Mutations in a nanobody directed at a Paenibacillus LytTR-type domain

A loop phenylalanine is the most distinctive residue of the site considered here, offering an aromatic ring among polar and charged neighbours. It belongs to the target, an HTH LytTR-type domain-containing protein from Paenibacillus, and the binder is a nanobody (VHH) of 125 residues. Every structure and every effect on binding described below comes from a predictive model, and none is measured.

Target sequence: MALLSVTKDVGGKSGITNIEIGDILMLSYSKSIDRVLVHTAETIYYTIGTLTFWNEVLNNSGHNFSLVDRSNSLNLDKVVILDPTFKVAYFESNITPKSKRCIIAGYRFNEVKKSLNLINPGISIQEGY

Starting nanobody: QVQLVESGGGSVQAGGSLRLSCAASGNTDGLAIMGWFRQGPGKEREGVASIFTDDGGAYYTDSVKGRFTISQDNAKNTIYLQMNSLKPEDTAMYFCAGKFSTSHPGRGGRGGLYWGRGTQVTVSS

A model of the two together, with the target as the first chain:
């Protein structure tokens, strides 16, 4: 059980909070606050650095994160639904307008889809008209 | 049921502007994402821009960044595509699409996906 030390706020006033790496759904980068946002099902946490750095750290620690565009790194093990029309990954089966989501750049989509099929064979690809 | 109706298409000279509208009507509860797609002559349909209804997060394909702007009016369940600096390569049938939450039974589309009938945009050189 691997832990990551993060903060509950941008400035670090809440101190250190330890989270399970397996609970991380995705990472995003916010230019306006210069922070990596660490997304879980419950809330968003913060750390410093770059998506590239954290992507390397997490993958070299036995996890499956993919840089799916310039601002997002996706935990491939946590994807439940992949939407091929809007190129969006979701982390739960009962999607609502407020569901956490991760946009995948168009040029990355086929590669990400192939990776998901290899490591997460239970994924649902939702196509429809 | 849900209907998506596009408007605002037409013909313009290169460098011109057009504004597309797409209104969603009927039972729009659970509408999560809307977007614009286009299909040019002899080409496959491709995504142009999309917007999430909850926070207005907007996403664009690379070829339109800086020229097109997607926006929404949630009170009217309507999205817009402001297309500036139009090029002949932008000539296509433009389609509106909307995806509803999977928790709303009876939505008609597989996975809650609905398409408009399209509006033609023609850009002459």
């Amino acid at each position: 059980m691997a832990l990551l030390s993060v903060t509950k706020d941008v400035g670090g006033k809440s101190g250190i909070t330890n989270i399970e790496i397996g609970d991380i759904l995705m990472l995003s980068y916010s230019k306006s606050i210069d922070r990596v946002l660490v997304h879980t099902a419950e809330t968003i946490y913060y750390t410093i650095g770059t998506l590239t750095f954290w992507n390397e750290v997490l993958n070299n620690s036995g996890h499956n994160f993919s840089l799916v565009d310039r601002s997002n790194s996706l935990n491939l093990d946590k994807v439940v639904i992949l939407d091929p029309t809007f190129k969006v990954a979701y982390f739960e089966s009962n999607i609502t307008p407020k569901s956490k989501r991760c946009i995948i750049a168009g040029y990355r989509f086929n590669e990400v889809k192939k990776s998901l099929n290899l490591i997460n064979p239970g994924i649902s690809i939702q196509e429809g008209y | 049921q849900v209907q998506l109706v596009e408007s605002g298409g037409g013909s313009v000279q290169a460098g011109g502007s057009l504004r597309l509208s797409c209104a969603a009507s009927g039972n729009t509860d659970g509408l999560a994402i809307m977007g614009w797609f286009r299909q040019g002559p002899g080409k496959e349909r491709e995504g142009v821009a999309s917007i999430f209804t909850d926070d207005g997060g907007a996403y664009y394909t690379d070829s339109v960044k800086g020229r097109f702007t997607i926006s929404q009016d949630n009170a009217k369940n309507t999205i817009y595509l402001q297309m500036n600096s139009l090029k002949p390569e932008d000539t296509a049938m433009y389609f509106c699409a909307g995806k509803f939450s999977t928790s709303h039974p009876g939505r008609g589309g597989r996975g809650g996906l609905y398409w408009g009938r399209g509006t033609q945009v023609t850009v002459s050189s």

Residues are numbered sequentially along each chain, without an antibody numbering scheme. In the starting model, the target's Phe86 is surrounded by the binder's Ile33, Phe37, Ser50 and Lys99, the last of which also forms a salt bridge with target Asp83. In CDR2, Asp54 and Asp55 pair with target Arg101, while Phe52 and Tyr59 lie against target Ile103. Ala32 of CDR1 meets target Pro97, and CDR3 hydrogen-bonds to the backbone of target Ile95. Each design makes one mutation in the incumbent, the best binder so far, and is compared with it.

1. Mutating Ile33 to Asn in CDR1 gives a far poorer predicted binder. The isoleucine rests against the target's Phe86, whereas with asparagine the model cannot place the nanobody reliably. The side chains are similar in size, so the likely cause is the exchange of hydrocarbon for a polar amide beside the ring. Ile33 stays.

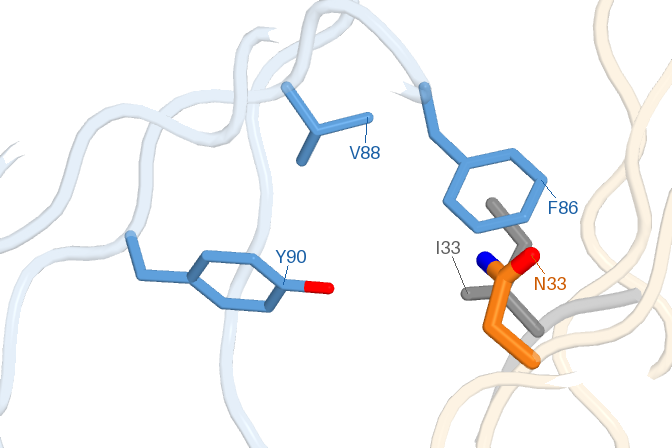
Ile33 to Asn near target Phe86, Val88 and Tyr90, with the old side chain in gray, the new one in orange and target residues in blue. These views use one predicted model apiece and draw its polar contacts as dashes; the text counts only contacts that most of the models share.

2. With Asp55 to Ser in CDR2, computed binding goes down sharply. The aspartate forms a salt bridge with the target's Arg101, and the serine design has no dependable bound arrangement. A short, neutral hydroxyl cannot balance the arginine's charge, and the binder's neighbouring Asp54 apparently does not suffice alone. The aspartate is retained.

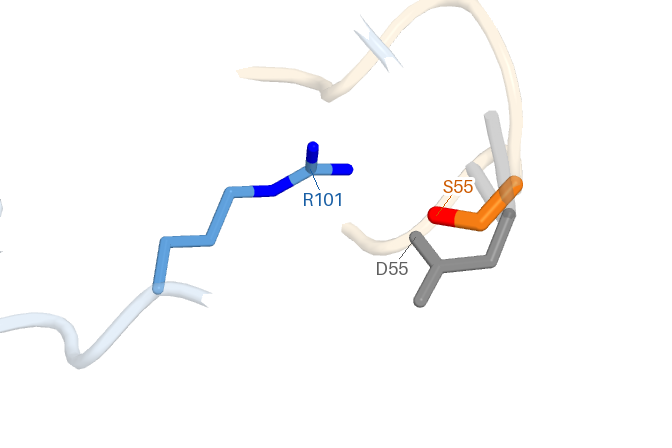
Asp55 to Ser, shown with target Arg101.

3. Ser50 to Tyr, also in CDR2, is strongly disfavored by the calculation. Both residues contact the target's Phe86, but in the tyrosine design the binder's framework residue Trp115 loses contact with target Thr85. The much larger side chain may crowd the space around Phe86 and shift the loop that carries both target residues. The starting design remains the incumbent.

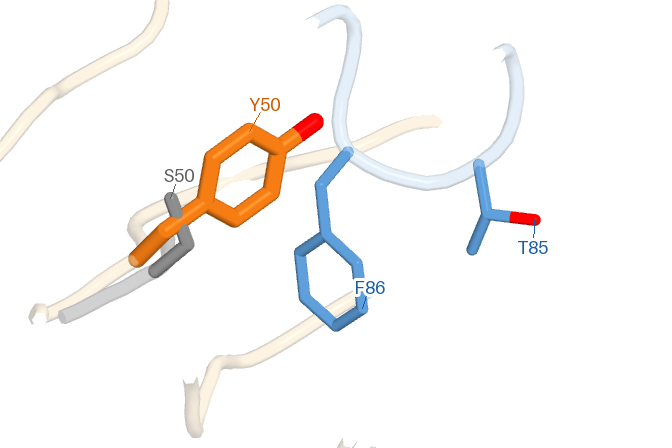
Ser50 to Tyr beside target Thr85 and Phe86.

4. The design carrying Arg107 to Tyr in CDR3 scores above the incumbent. The arginine has no persistent partner on the target, while the tyrosine lies against the target's terminal Tyr129. The binder's Thr102 also gains a packing contact with target Ile95. A ring may suit this edge of the site better than a long, flexible cation, although the benefit could equally come from removing the charge. This design becomes the incumbent.

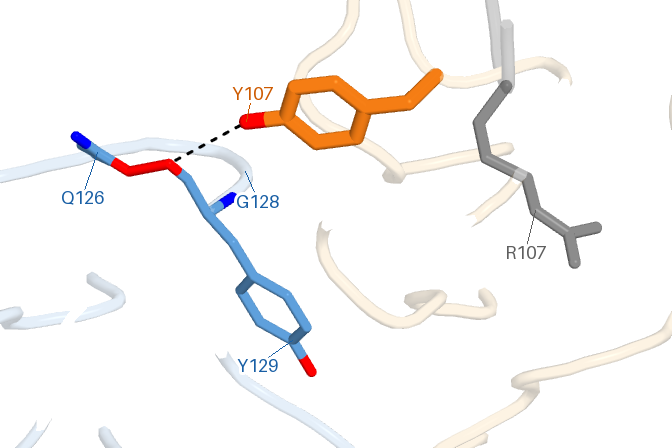
Arg107 to Tyr with target Gln126, Gly128 and Tyr129.

5. When CDR2 receives the mutation Tyr59 to Ile, the modelled interaction gets much weaker. The tyrosine covers the target's Ile103, and its replacement leaves the position of the nanobody uncertain. Since isoleucine is itself hydrophobic, the result suggests that the reach or flat face of the ring matters here. Tyr59 is kept.

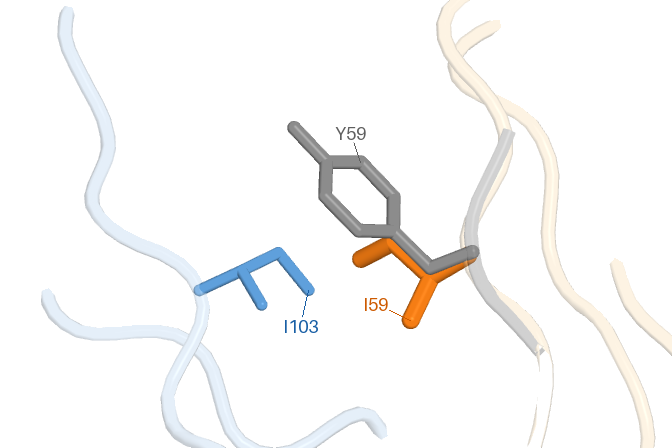
Ile in place of Tyr59, overlaid on the incumbent's pose near target Ile103.

6. Ser101 to Thr in the binder's CDR3 yields a poorer predicted binder. In the incumbent, the serine only grazes the target's Ile95, Thr96, Pro97 and Tyr129. Threonine sits more firmly against Ile95, Thr96 and Pro97, and the binder's Lys99 gains a hydrogen bond to the backbone of target Gln126, but the binder's Ala32 comes away from Pro97. The added methyl group may displace CDR1, though the contacts do not establish why the losses outweigh the gains. The serine stays.

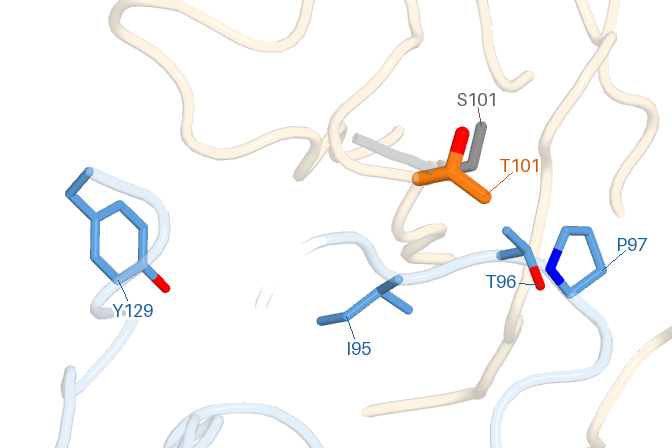
Ser101 to Thr in the binder, with target Ile95, Thr96, Pro97 and Tyr129.

7. After Phe52 to Gln in CDR2, the design scores far below the incumbent. The phenylalanine lies against Val88, on a target strand, and against target Arg101; with glutamine, no convincing complex emerges. An aromatic ring can both cover a valine and lie along an arginine side chain, and a flexible polar amide probably does neither well. The mutation is discarded.

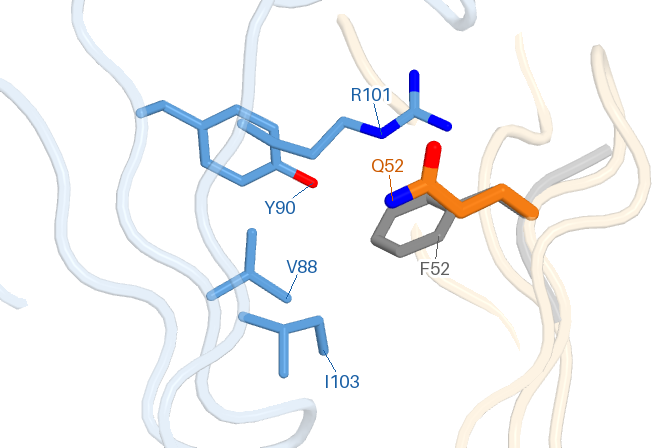
Gln in place of Phe52, overlaid on the incumbent's pose with target Val88, Tyr90, Arg101 and Ile103.

8. Ala32 to Val in CDR1 is favored by the calculation. Valine keeps the alanine's contact with the target's Pro97, and the binder's Ala97 now reaches target Phe86. A modestly larger hydrophobic side chain plausibly fits the proline ring more closely and may help to seat the surrounding residues. The new incumbent carries both Val32 and Tyr107.

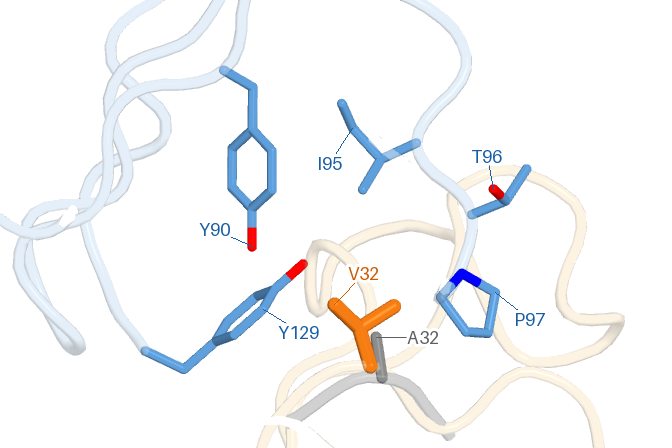
Ala32 to Val among target Tyr90, Ile95, Thr96, Pro97 and Tyr129.

9. For Ile33 to Arg in CDR1, computed binding falls steeply. The isoleucine's contact with the target's Phe86 gives way to a complex that the model cannot resolve with confidence. Arginine can interact with aromatic rings, but here it fares as asparagine does. Together, these mutations suggest that the position needs a compact, nonpolar side chain, and Ile33 again stays.

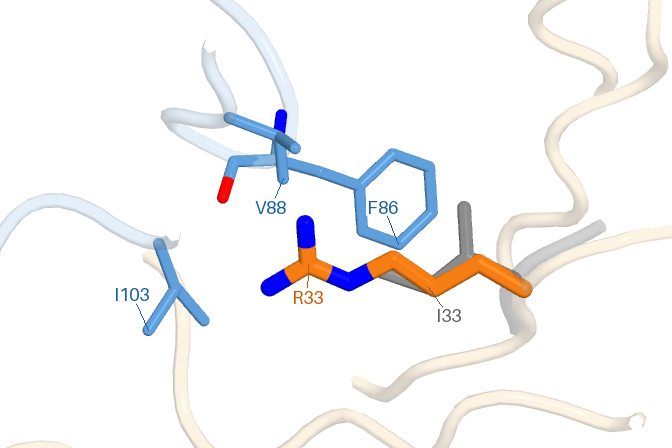
Arg in place of Ile33, overlaid on the incumbent's pose with target Phe86, Val88 and Ile103.

10. Leu113 to Gln in CDR3 leaves the modelled interaction essentially unchanged. Leucine touches the target's Thr85 and Tyr129. Glutamine keeps the contact with Thr85 and adds a hydrogen bond to it, but gives up Tyr129, and the binder's Lys99 no longer nestles against target Asp83. The polar gain appears to offset the lost packing, so the incumbent keeps its leucine.

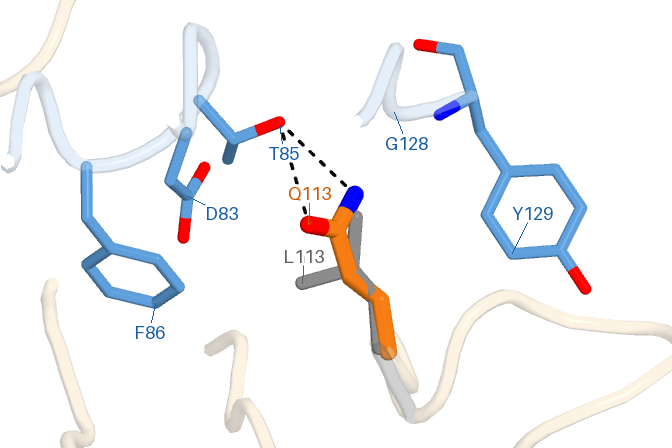
Leu113 to Gln with target Asp83, Thr85, Phe86, Gly128 and Tyr129.

11. The design with Arg110 to Lys in CDR3 scores about level with the incumbent. Neither side chain makes a lasting contact with the target. An exchange that preserves charge at such a position is expected to matter little, and Arg110 remains.

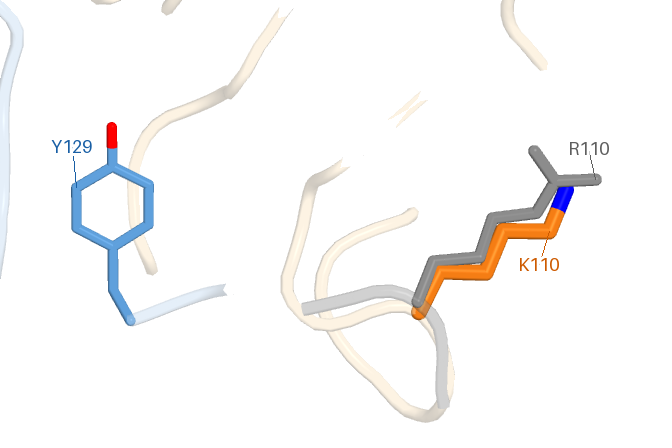
Arg110 to Lys, shown with target Tyr129.

12. With Lys99 to Arg in CDR3, computed binding goes up. The lysine forms a salt bridge with the target's Asp83 and lies against both Asp83 and Phe86. Arginine preserves the salt bridge and the Phe86 contact, and it also touches target Gln126 and hydrogen-bonds to the backbone of target Glu127. Its longer reach and broad guanidinium group probably let it link Asp83 to the target's C-terminal segment. The packing against Asp83 is lost, as is the contact of the binder's Ala97 with Phe86. Arg99 joins Val32 and Tyr107 in the incumbent.

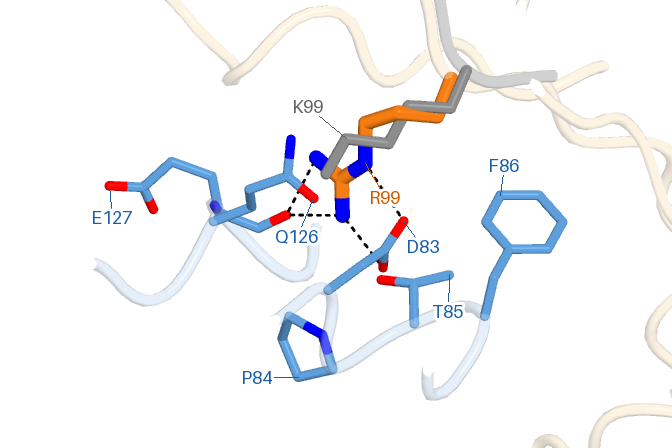
Lys99 to Arg with target Asp83, Pro84, Thr85, Phe86, Gln126 and Glu127.

13. Gly98 to Asp in CDR3 makes a much poorer predicted binder. The glycine only brushes the target's Phe86, yet the aspartate design has no well-defined placement on the target. There may be no room for a side chain here, particularly a charged one beside the ring, or the loop may depend on a backbone conformation that glycine allows. The glycine is retained.

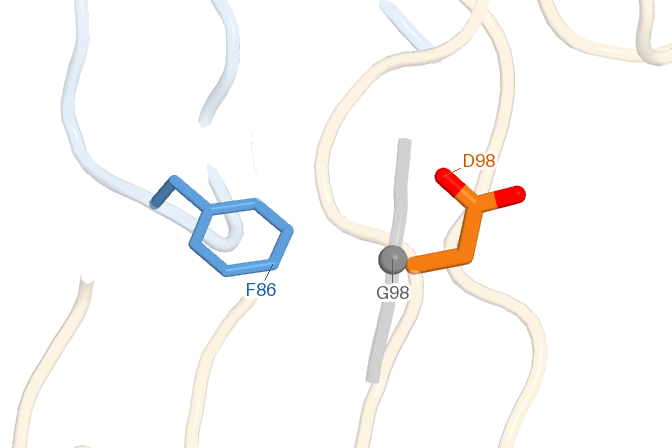
Asp in place of Gly98, overlaid on the incumbent's pose near target Phe86.

14. Tyr107 to His in CDR3 is neither favored nor disfavored by the calculation. In the present incumbent, the tyrosine hydrogen-bonds to the target's Gln126, which the shorter histidine scarcely reaches. That bond therefore seems dispensable, and the earlier gain at this position may reflect having a ring, or simply losing the arginine, more than any particular contact. Tyr107 is carried forward.

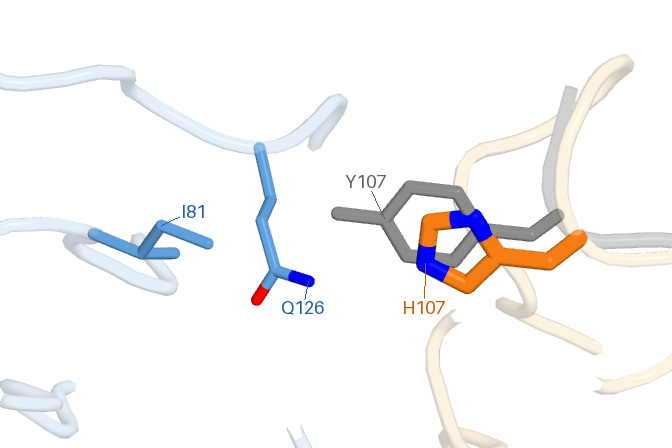
Tyr107 to His with target Ile81 and Gln126.

15. On mutating Leu31 to Asp in CDR1, the modelled interaction gets far weaker. Both residues make only marginal contact with the target's Pro97, and the changes appear elsewhere. The binder's Val32 gains contacts with target Tyr90 and Thr96, but in CDR3, Arg99 loses its hydrogen bond to target Glu127, Thr102 its packing against target Ile95, and Tyr107 its hydrogen bond to target Gln126. The leucine may support the arrangement of the binder's own loops, a role that a charged aspartate would fill poorly. Leu31 stays.

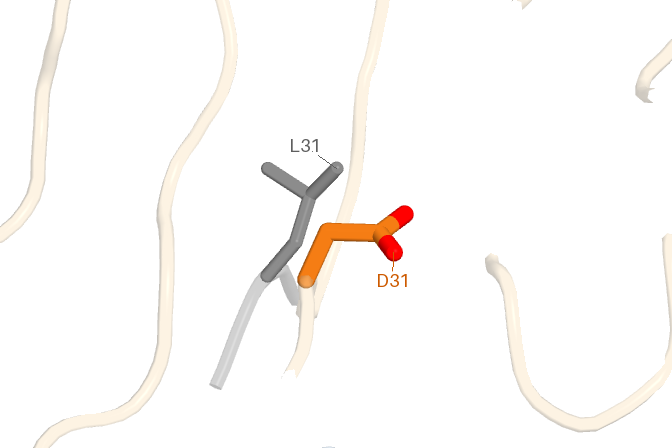
Leu31 to Asp in the binder, with no target residue close enough to be drawn.

The best design overall is design 12, which combines Ala32 to Val, Lys99 to Arg and Arg107 to Tyr. It is a far better predicted binder than the starting nanobody, and its interface is modelled with confidence.

Final nanobody: QVQLVESGGGSVQAGGSLRLSCAASGNTDGLVIMGWFRQGPGKEREGVASIFTDDGGAYYTDSVKGRFTISQDNAKNTIYLQMNSLKPEDTAMYFCAGRFSTSHPGYGGRGGLYWGRGTQVTVSS

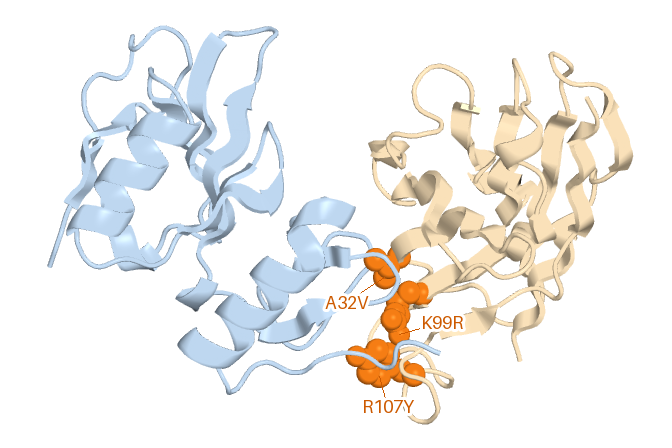
The final complex, with the target in pale blue, the binder in pale orange and the side chains that differ from the start as orange spheres.

The predictions favor a binder that encloses the target's Phe86 closely, with nonpolar Ile33 and with small residues at binder positions 50 and 98. Along the adjoining surface they favor aromatic rings, Phe52 against target Val88 and Arg101 and Tyr59 against target Ile103, together with valine at position 32 against target Pro97. Charged target residues are best met by their opposites: Asp55, alongside Asp54, for Arg101, and Arg99 for Asp83, where it also reaches the backbone of Glu127. The binder's Phe37 and Trp115 against target Thr85, and the hydrogen bonding of its Thr102 to target Ile95, complete the modelled interface, although these binder residues are untested.

The periphery is more permissive, accepting tyrosine or histidine at binder position 107, arginine or lysine at 110, and leucine or glutamine at 113. The calculations argue against polar or charged replacements for the binder's Leu31, Ile33, Phe52 and Gly98, against added bulk at its Ser50 and Ser101, and against giving up the charge of Asp55 or the ring of Tyr59.